The target is a hydrolase of the haloacid dehalogenase (HAD) family from Pseudomonadota. The binding site is built largely from loops and combines acidic side chains with aromatic and aliphatic surfaces. The binder is a 67-residue minibinder that meets this site with two helices. All structures and binding effects described here are computed, not measured.

Target sequence: MILFLDFDGVLHPEYDGQPTPADRQFCHLERFEAVMRDFPHVEIVISSMWRYEFTLDQLRAQFSPDIAARIIDMTPQTERIDGKYLPARREGEILDWITAAGREDAPWVALDDADWQFQKHRDRLVTCTWYIGLDDTTAETLRTALRNEGHMT

Starting binder sequence: QRRRLREFRRKLRKELRPVFFLFRRRIAAARSSSGSSPAEILQIAARFFYDFRRIREALEAQLAAEV

Structure prediction before any mutation:
């Protein structure tokens, strides 16, 4: 079981072209980690734009040690826009990682606010509202999705 | 409607974030390497505008398909 994790609009609200205020950064991290502790077998792959600026170790450092140890990789950076996955770019990056990792048969869930970037596999997306992020309602939706995909193993 | 245009602009801005980041990174790398040329800078700029246009067109097509 793999969770593809976005940051902006998920672990904190997004501010539409403005930087997230320092006192709001990762304000939903505790809620996210509580969900992940309920599903200790789920591996995490980072799909956030933050992977362009920060190394995997720097991104892991934002999390509690037990959750950080479960963050195994990041999705690939797009070197060229060729139209192959547009407008479903986030979904395409996820599928490229799955293929490169040899994980085609692994169940997966995405936690993301950019629902327009998923088309073929919308049923695997747990959508956050971008100006809220991971609230209690969305956290329960994530638990349901992780339970349902876990039963398919 | 005006809400759809605002959402389009927000989505476009979000889609373009990696394009802007890669452009800045490529320009910085070109300037720090010995022998960078005007042709190399123009090639980086041409790639940026190509990527920008492709993303804009794809998002426009998606919105046109949504009624």
């Amino acid at each position: 079981m793999i969770l593809f994790l976005d940051f902006d609009g998920v672990l904190h609200p997004e501010y539409d072209g403005q930087p997230t205020p320092a006192d709001r950064q990762f304000c939903h991290l505790e809620r996210f980690e509580a969900v992940m502790r309920d599903f200790p077998h789920v591996e995490i792959v980072i799909s956030s734009m933050w992977r362009y600026e920060f190394t995997l170790d720097q991104l892991r450092a934002q999390f509690s040690p037990d959750i950080a140890a479960r963050i195994i990789d990041m999705t690939p950076q797009t070197e060229r826009i060729d139209g192959k996955y547009l407008p479903a770019r986030r979904e395409g990056e996820i599928l490229d990682w799955i293929t490169a990792a040899g994980r085609e048969d692994a169940p997966w869930v995405a936690l993301d606010d950019a629902d327009w970037q998923f088309q073929k596999h919308r049923d695997r997306l747990v959508t956050c509202t971008w100006y809220i992020g991971l609230d209690d309602t969305t956290a329960e939706t994530l638990r349901t999705a992780l339970r349902n995909e876990g039963h398919m193993t | 409607q005006r809400r759809r245009l605002r959402e389009f602009r927000r989505k476009l801005r979000k889609e373009l974030r990696p394009v802007f980041f890669l452009f800045r990174r490529r320009i910085a790398a070109a300037r720090s390497s010995s022998g960078s040329s005007p042709a190399e800078i123009l090639q980086i700029a041409a790639r940026f505008f190509y990527d920008f246009r492709r993303i804009r067109e794809a998002l426009e097509a998606q919105l046109a398909a949504e009624v």

In the starting model, the binder's first helix makes most of the contacts. Its Lys14 forms salt bridges with target Glu14 and Asp113, and its Arg17 with target Asp8 and Glu14. Further along, binder Pro18 and Phe21 lie against target Met49 and Tyr52, while the second helix covers target Ile81, Leu86 and Pro87. Each step mutates the best design so far, initially this one, and is compared with it.

The first step is K11E/L22V, and predicted affinity decreases sharply. Binder Lys11 originally rests on target Trp116, and binder Leu22 on target Tyr52. Reversing a charge near an acidic site could be costly, as could shortening a hydrophobic side chain, but the mutant cannot be placed reliably enough to tell.

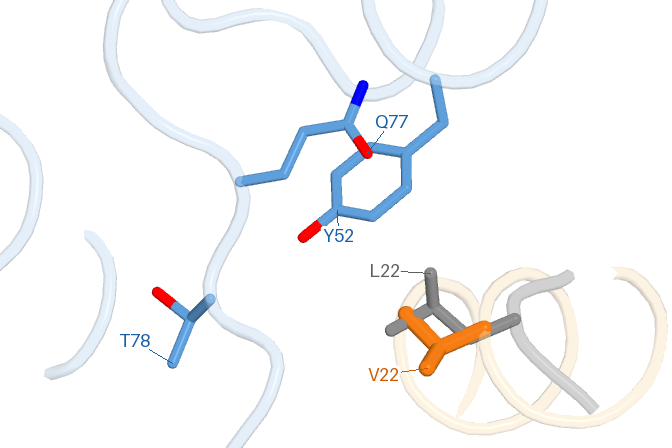
L22V beside target Tyr52, Gln77 and Thr78, with the old side chain in gray, the new one in orange and target residues in blue. Dashes in these pictures mark polar contacts in a single prediction; the text goes by what most predictions agree on, which may be fewer bonds.

Next, E7Y/L59P is expected to be a much weaker binder. Binder Glu7 only grazes target Trp130, and binder Leu59 only grazes target Trp116, so little direct contact is at stake. No dependable binding mode emerges. Proline lacks a backbone amide hydrogen and may disrupt the second helix, although its effect is not separated from that of the tyrosine.

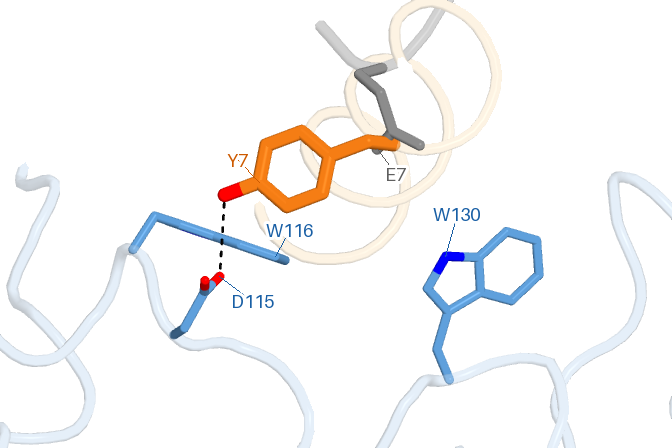
E7Y with target Asp115, Trp116 and Trp130.

With R10A/F21Y, the modelled interface deteriorates severely. Alanine removes most of a side chain that lay against target Asp16 and Trp130. Tyrosine adds a hydroxyl to the ring that met target Met49, Tyr52 and Glu53. The mutant's placement is uncertain, and either change could be responsible.

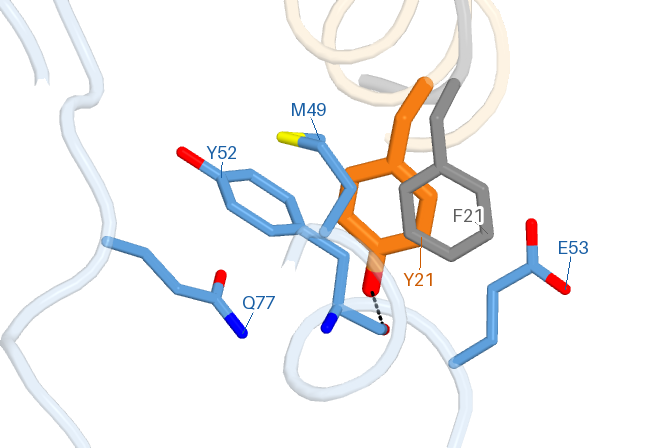
F21Y with target Met49, Tyr52, Glu53 and Gln77.

The E15H/L22E variant greatly underperforms in silico. Binder Glu15 had hydrogen-bonded to target Trp116 and Gln117, and histidine may not reproduce that geometry. At binder position 22, a carboxylate replaces the hydrocarbon that covered target Tyr52. These remain possible explanations, because the complex is not modelled convincingly.

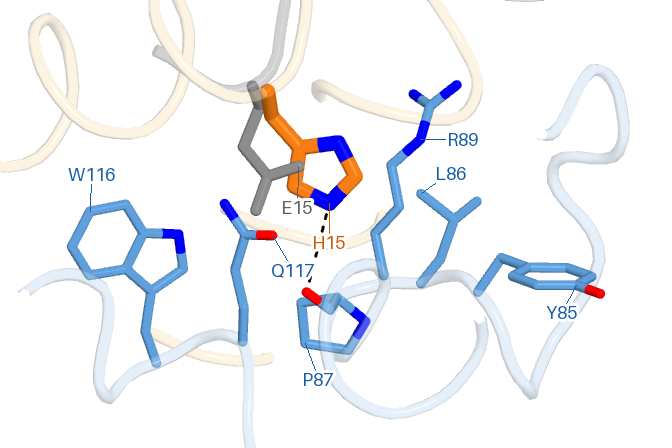
E15H with target Arg89, Trp116, Gln117 and their neighbours.

The following step, K11Y/D51K, is expected to hurt considerably. It puts a bulky ring where binder Lys11 met target Trp116, and reverses the charge of binder Asp51, which adjoins target Ile81. Repulsion from nearby target Arg80 is conceivable, but there is no trustworthy arrangement to inspect. The starting design remains the best so far.

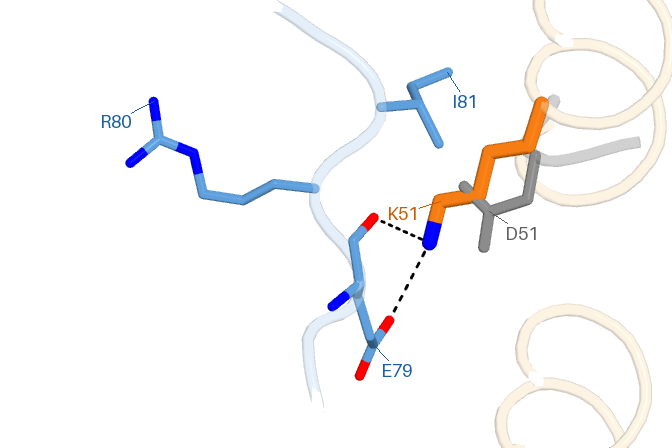
D51K with target Glu79, Arg80 and Ile81.

For R10H/K11R, predicted affinity is essentially unchanged. Binder His10 gives up the arginine's contact with target Asp16, keeps target Trp130, reaches target Trp116 and hydrogen-bonds to target Asp113. Binder Arg11 lies on target Trp116, as lysine did. The gains and losses seem to balance, and the pair is not retained.

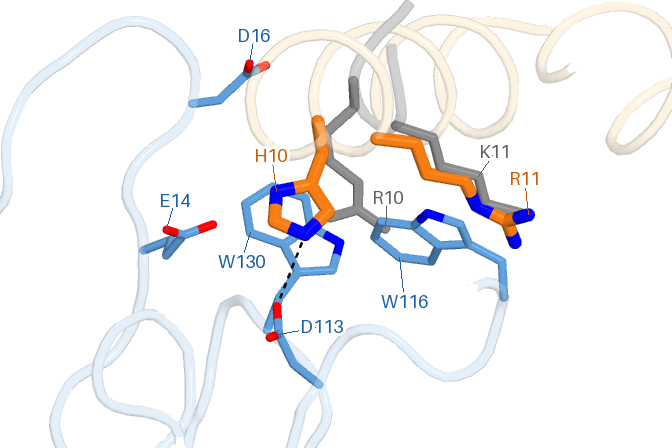
R10H/K11R with target Glu14, Asp16, Asp113, Trp116 and Trp130.

With R10Y/K11R, the modelled interface improves. Binder Tyr10 hydrogen-bonds to target Asp113 and fits against that residue and target Glu14, Trp116 and Trp130. Binder Arg11 stays on target Trp116, and binder Glu7 gains a hydrogen bond to target Trp130. Since the previous variant also carries K11R, the advantage over it belongs to tyrosine, whose larger ring probably fills the space better while still offering a hydrogen bond. Both mutations are carried forward.

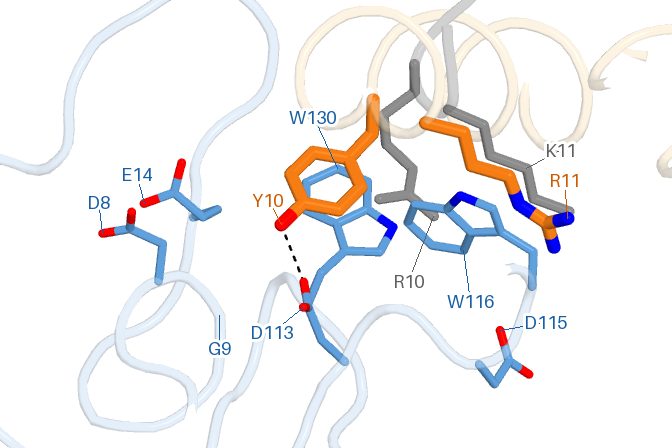
R10Y/K11R with target Glu14, Asp113, Trp116, Trp130 and surrounding residues.

Y10F/V19F is expected to be a weaker binder. Binder Phe10 still meets both target tryptophans but, lacking a hydroxyl, loses the hydrogen bond to target Asp113, along with the contact with target Glu14. Binder Phe19 keeps valine's contact with target Ile81 and extends to target Arg80. The missing hydroxyl is a plausible cause, though the extra bulk at position 19 may contribute.

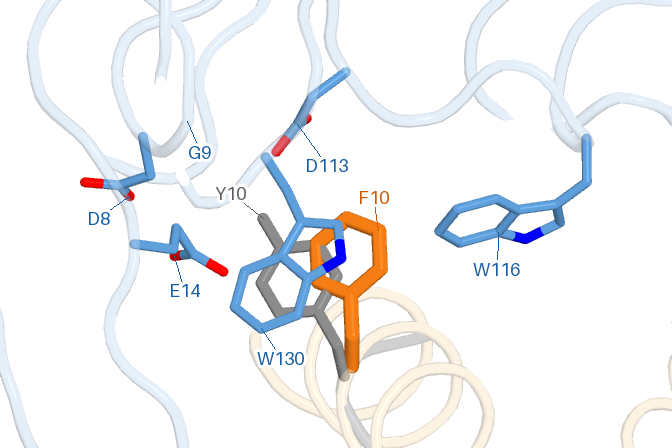
Y10F with target Glu14, Asp113, Trp116, Trp130 and nearby residues.

R54I/L59V performs about as well in silico as the best design so far. Binder Ile54 settles against target Asp82 and Leu86, which arginine only brushed. Binder Val59 has no persistent target contact, and binder Gln62 loses its hydrogen bond to the backbone of target Trp116. These changes may cancel, and neither mutation is kept.

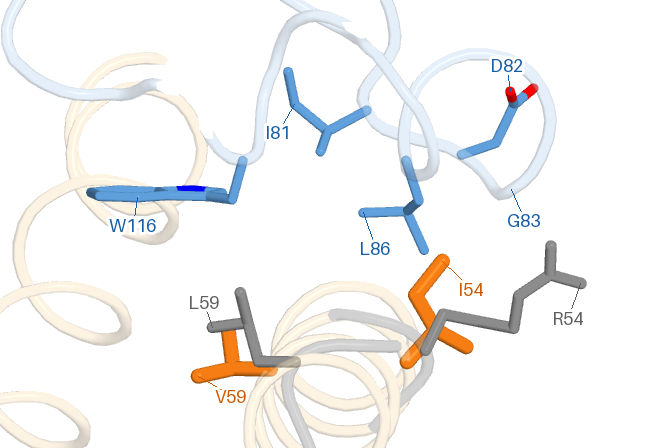
R54I/L59V with target Ile81, Asp82, Gly83, Leu86 and Trp116.

Predicted affinity decreases with Y10W/R25T. Binder Trp10 touches target Asp113, Trp116 and Trp130, but like phenylalanine it lacks the hydrogen bond to Asp113. Binder Thr25 loses arginine's hydrogen bond to target Gln77 and its salt bridge with target Glu79. Both positions surrender polar interactions, so the decline cannot be assigned to one.

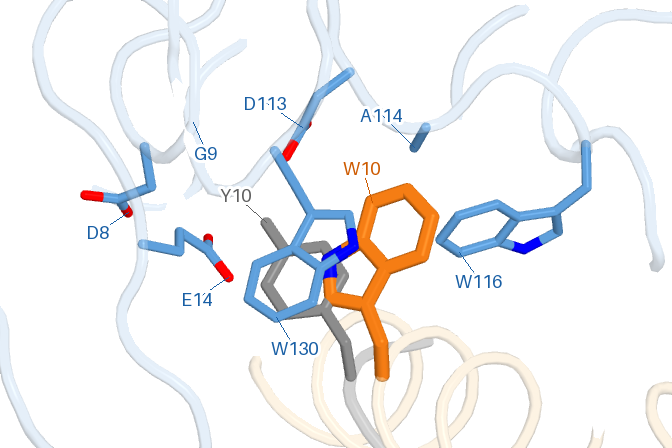
Y10W with target Asp113, Ala114, Trp116, Trp130 and adjacent residues.

The R11H/R17H pair is expected to hurt greatly. The binder's histidines preserve the contacts with target Trp116 and Met49, respectively, but the salt bridge from position 17 to target Asp8 disappears. Histidine is shorter than arginine and mostly uncharged at neutral pH, so the result suggests a need for reach and positive charge here, without excluding a cost at position 11.

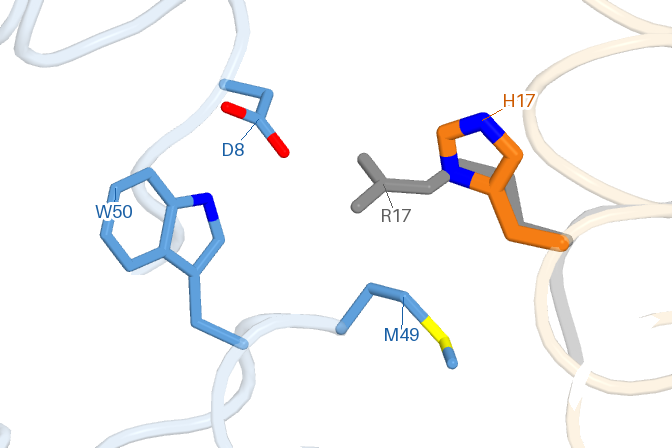
R17H with target Asp8, Met49 and Trp50.

P18L/V67Q outperforms the best design so far in silico. Binder Leu18 keeps proline's contacts with target Met49 and Tyr52 and also reaches target Ile81 and Arg89. Leucine offers more hydrophobic surface and generally suits a helix better. Binder position 67 has no lasting target contact in either form, making P18L the likelier source of the gain. Both mutations are retained.

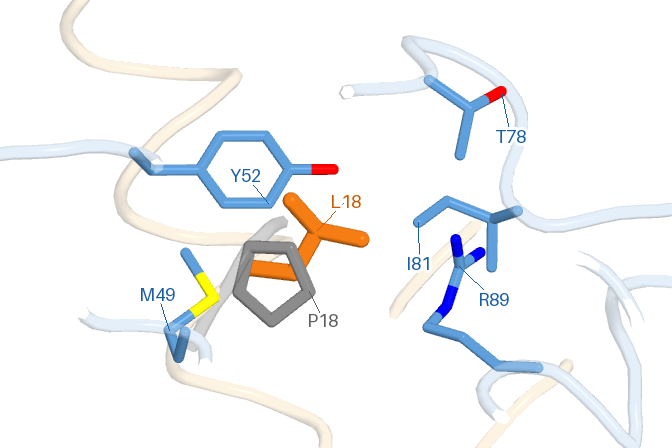
P18L with target Met49, Tyr52, Thr78, Ile81 and Arg89.

L22E/L59A is expected to be a far weaker binder. Binder Leu22 by now lies against target Glu79 and Ile81, whereas glutamate holds neither, and the salt bridge from binder Arg25 to target Glu79 also breaks. An acid probably suits this partly greasy, partly negative patch poorly, consistent with the earlier variant containing L22E. Binder Ala59 loses only a marginal contact with target Trp116, but could also loosen the binder's own packing.

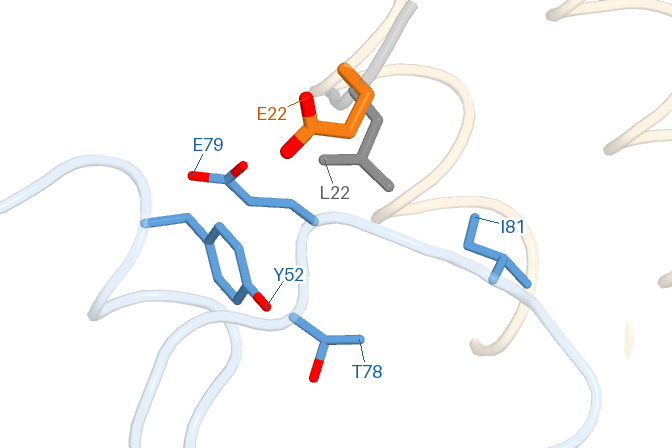
L22E with target Tyr52, Thr78, Glu79 and Ile81.

Predicted affinity increases with E15S/A58V. Binder Ser15 keeps a hydrogen bond to target Trp116 while giving up the one to target Gln117. Binder Val58 extends alanine's contact with target Leu86 to include target Pro87. Added hydrophobic contact and one fewer negative charge near an acidic site could each help, and the pair is carried forward.

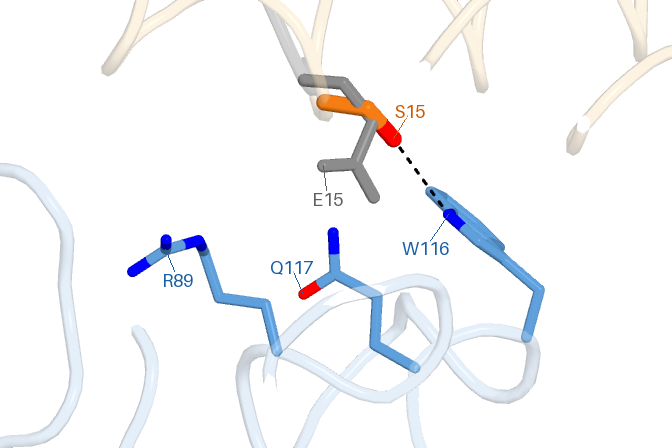
E15S with target Arg89, Trp116 and Gln117.

F21V/L63A leaves the modelled interface about as favorable as before. Binder Val21 retains target Tyr52 but loses target Met49 and Glu53, while binder position 63 stays clear of the target. Perhaps in compensation, binder Leu22 regains a contact with target Ile81 and binder Arg25 hydrogen-bonds to the backbone of target Tyr52. The mutations are not adopted, but a ring at position 21 appears dispensable in this setting.

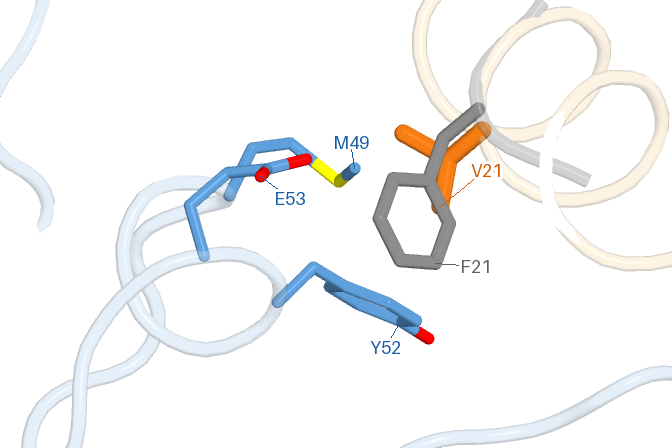
F21V with target Met49, Tyr52 and Glu53.

R47E/R54L underperforms in silico. Binder Glu47 and Asp51 both gain salt bridges with target Arg80, and binder Leu54 meets target Leu86 as arginine did. However, binder Arg26 loses its salt bridge with target Glu79 and sits close to the like-charged target Arg80. Binder Ile55 and Val58 also lose contact with target Ile81 and Leu86, respectively. The new salt bridges seem not to repay these disturbances.

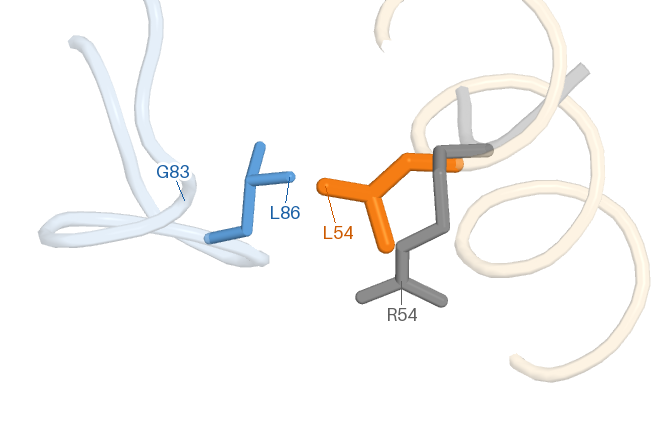
R54L with target Gly83 and Leu86.

The best design overall carries R10Y/K11R/E15S/P18L/A58V/V67Q. It is expected to be a much stronger binder than the starting design, and its interface is modelled with confidence.

Final binder sequence: QRRRLREFRYRLRKSLRLVFFLFRRRIAAARSSSGSSPAEILQIAARFFYDFRRIREVLEAQLAAEQ

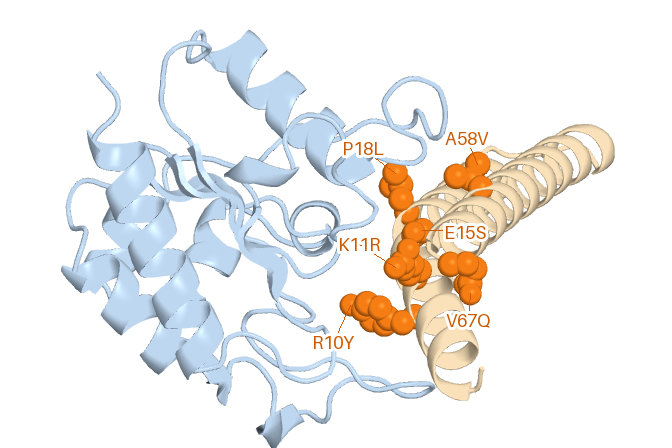
The final complex, with the target in pale blue, the binder in pale orange and side chains that differ from the start as orange spheres.

Against this target, the predictions favor a first helix that presents positive charges to the acidic site: binder Lys14 to target Asp6 and Asp113, binder Arg17 to target Asp8, and binder Arg25 and Arg26 to target Glu79. At binder position 10 they favor tyrosine, which contacts target Trp116 and Trp130 while hydrogen-bonding to target Asp113. Beside target Trp116, the preferred design has arginine at position 11 and a small polar serine at 15.

The predictions also favor hydrophobic binder residues around target Met49, Tyr52 and Ile81, notably leucines at 18 and 22, with some freedom of size at 21. On the second helix, valine at 58 covers target Leu86 and Pro87. Although tested only in pairs, the changes the models argue against include an acid at binder position 11 or 22, histidine at 17, a ring without a hydrogen bond at 10, proline within the second helix, and new salt bridges gained at the expense of existing packing.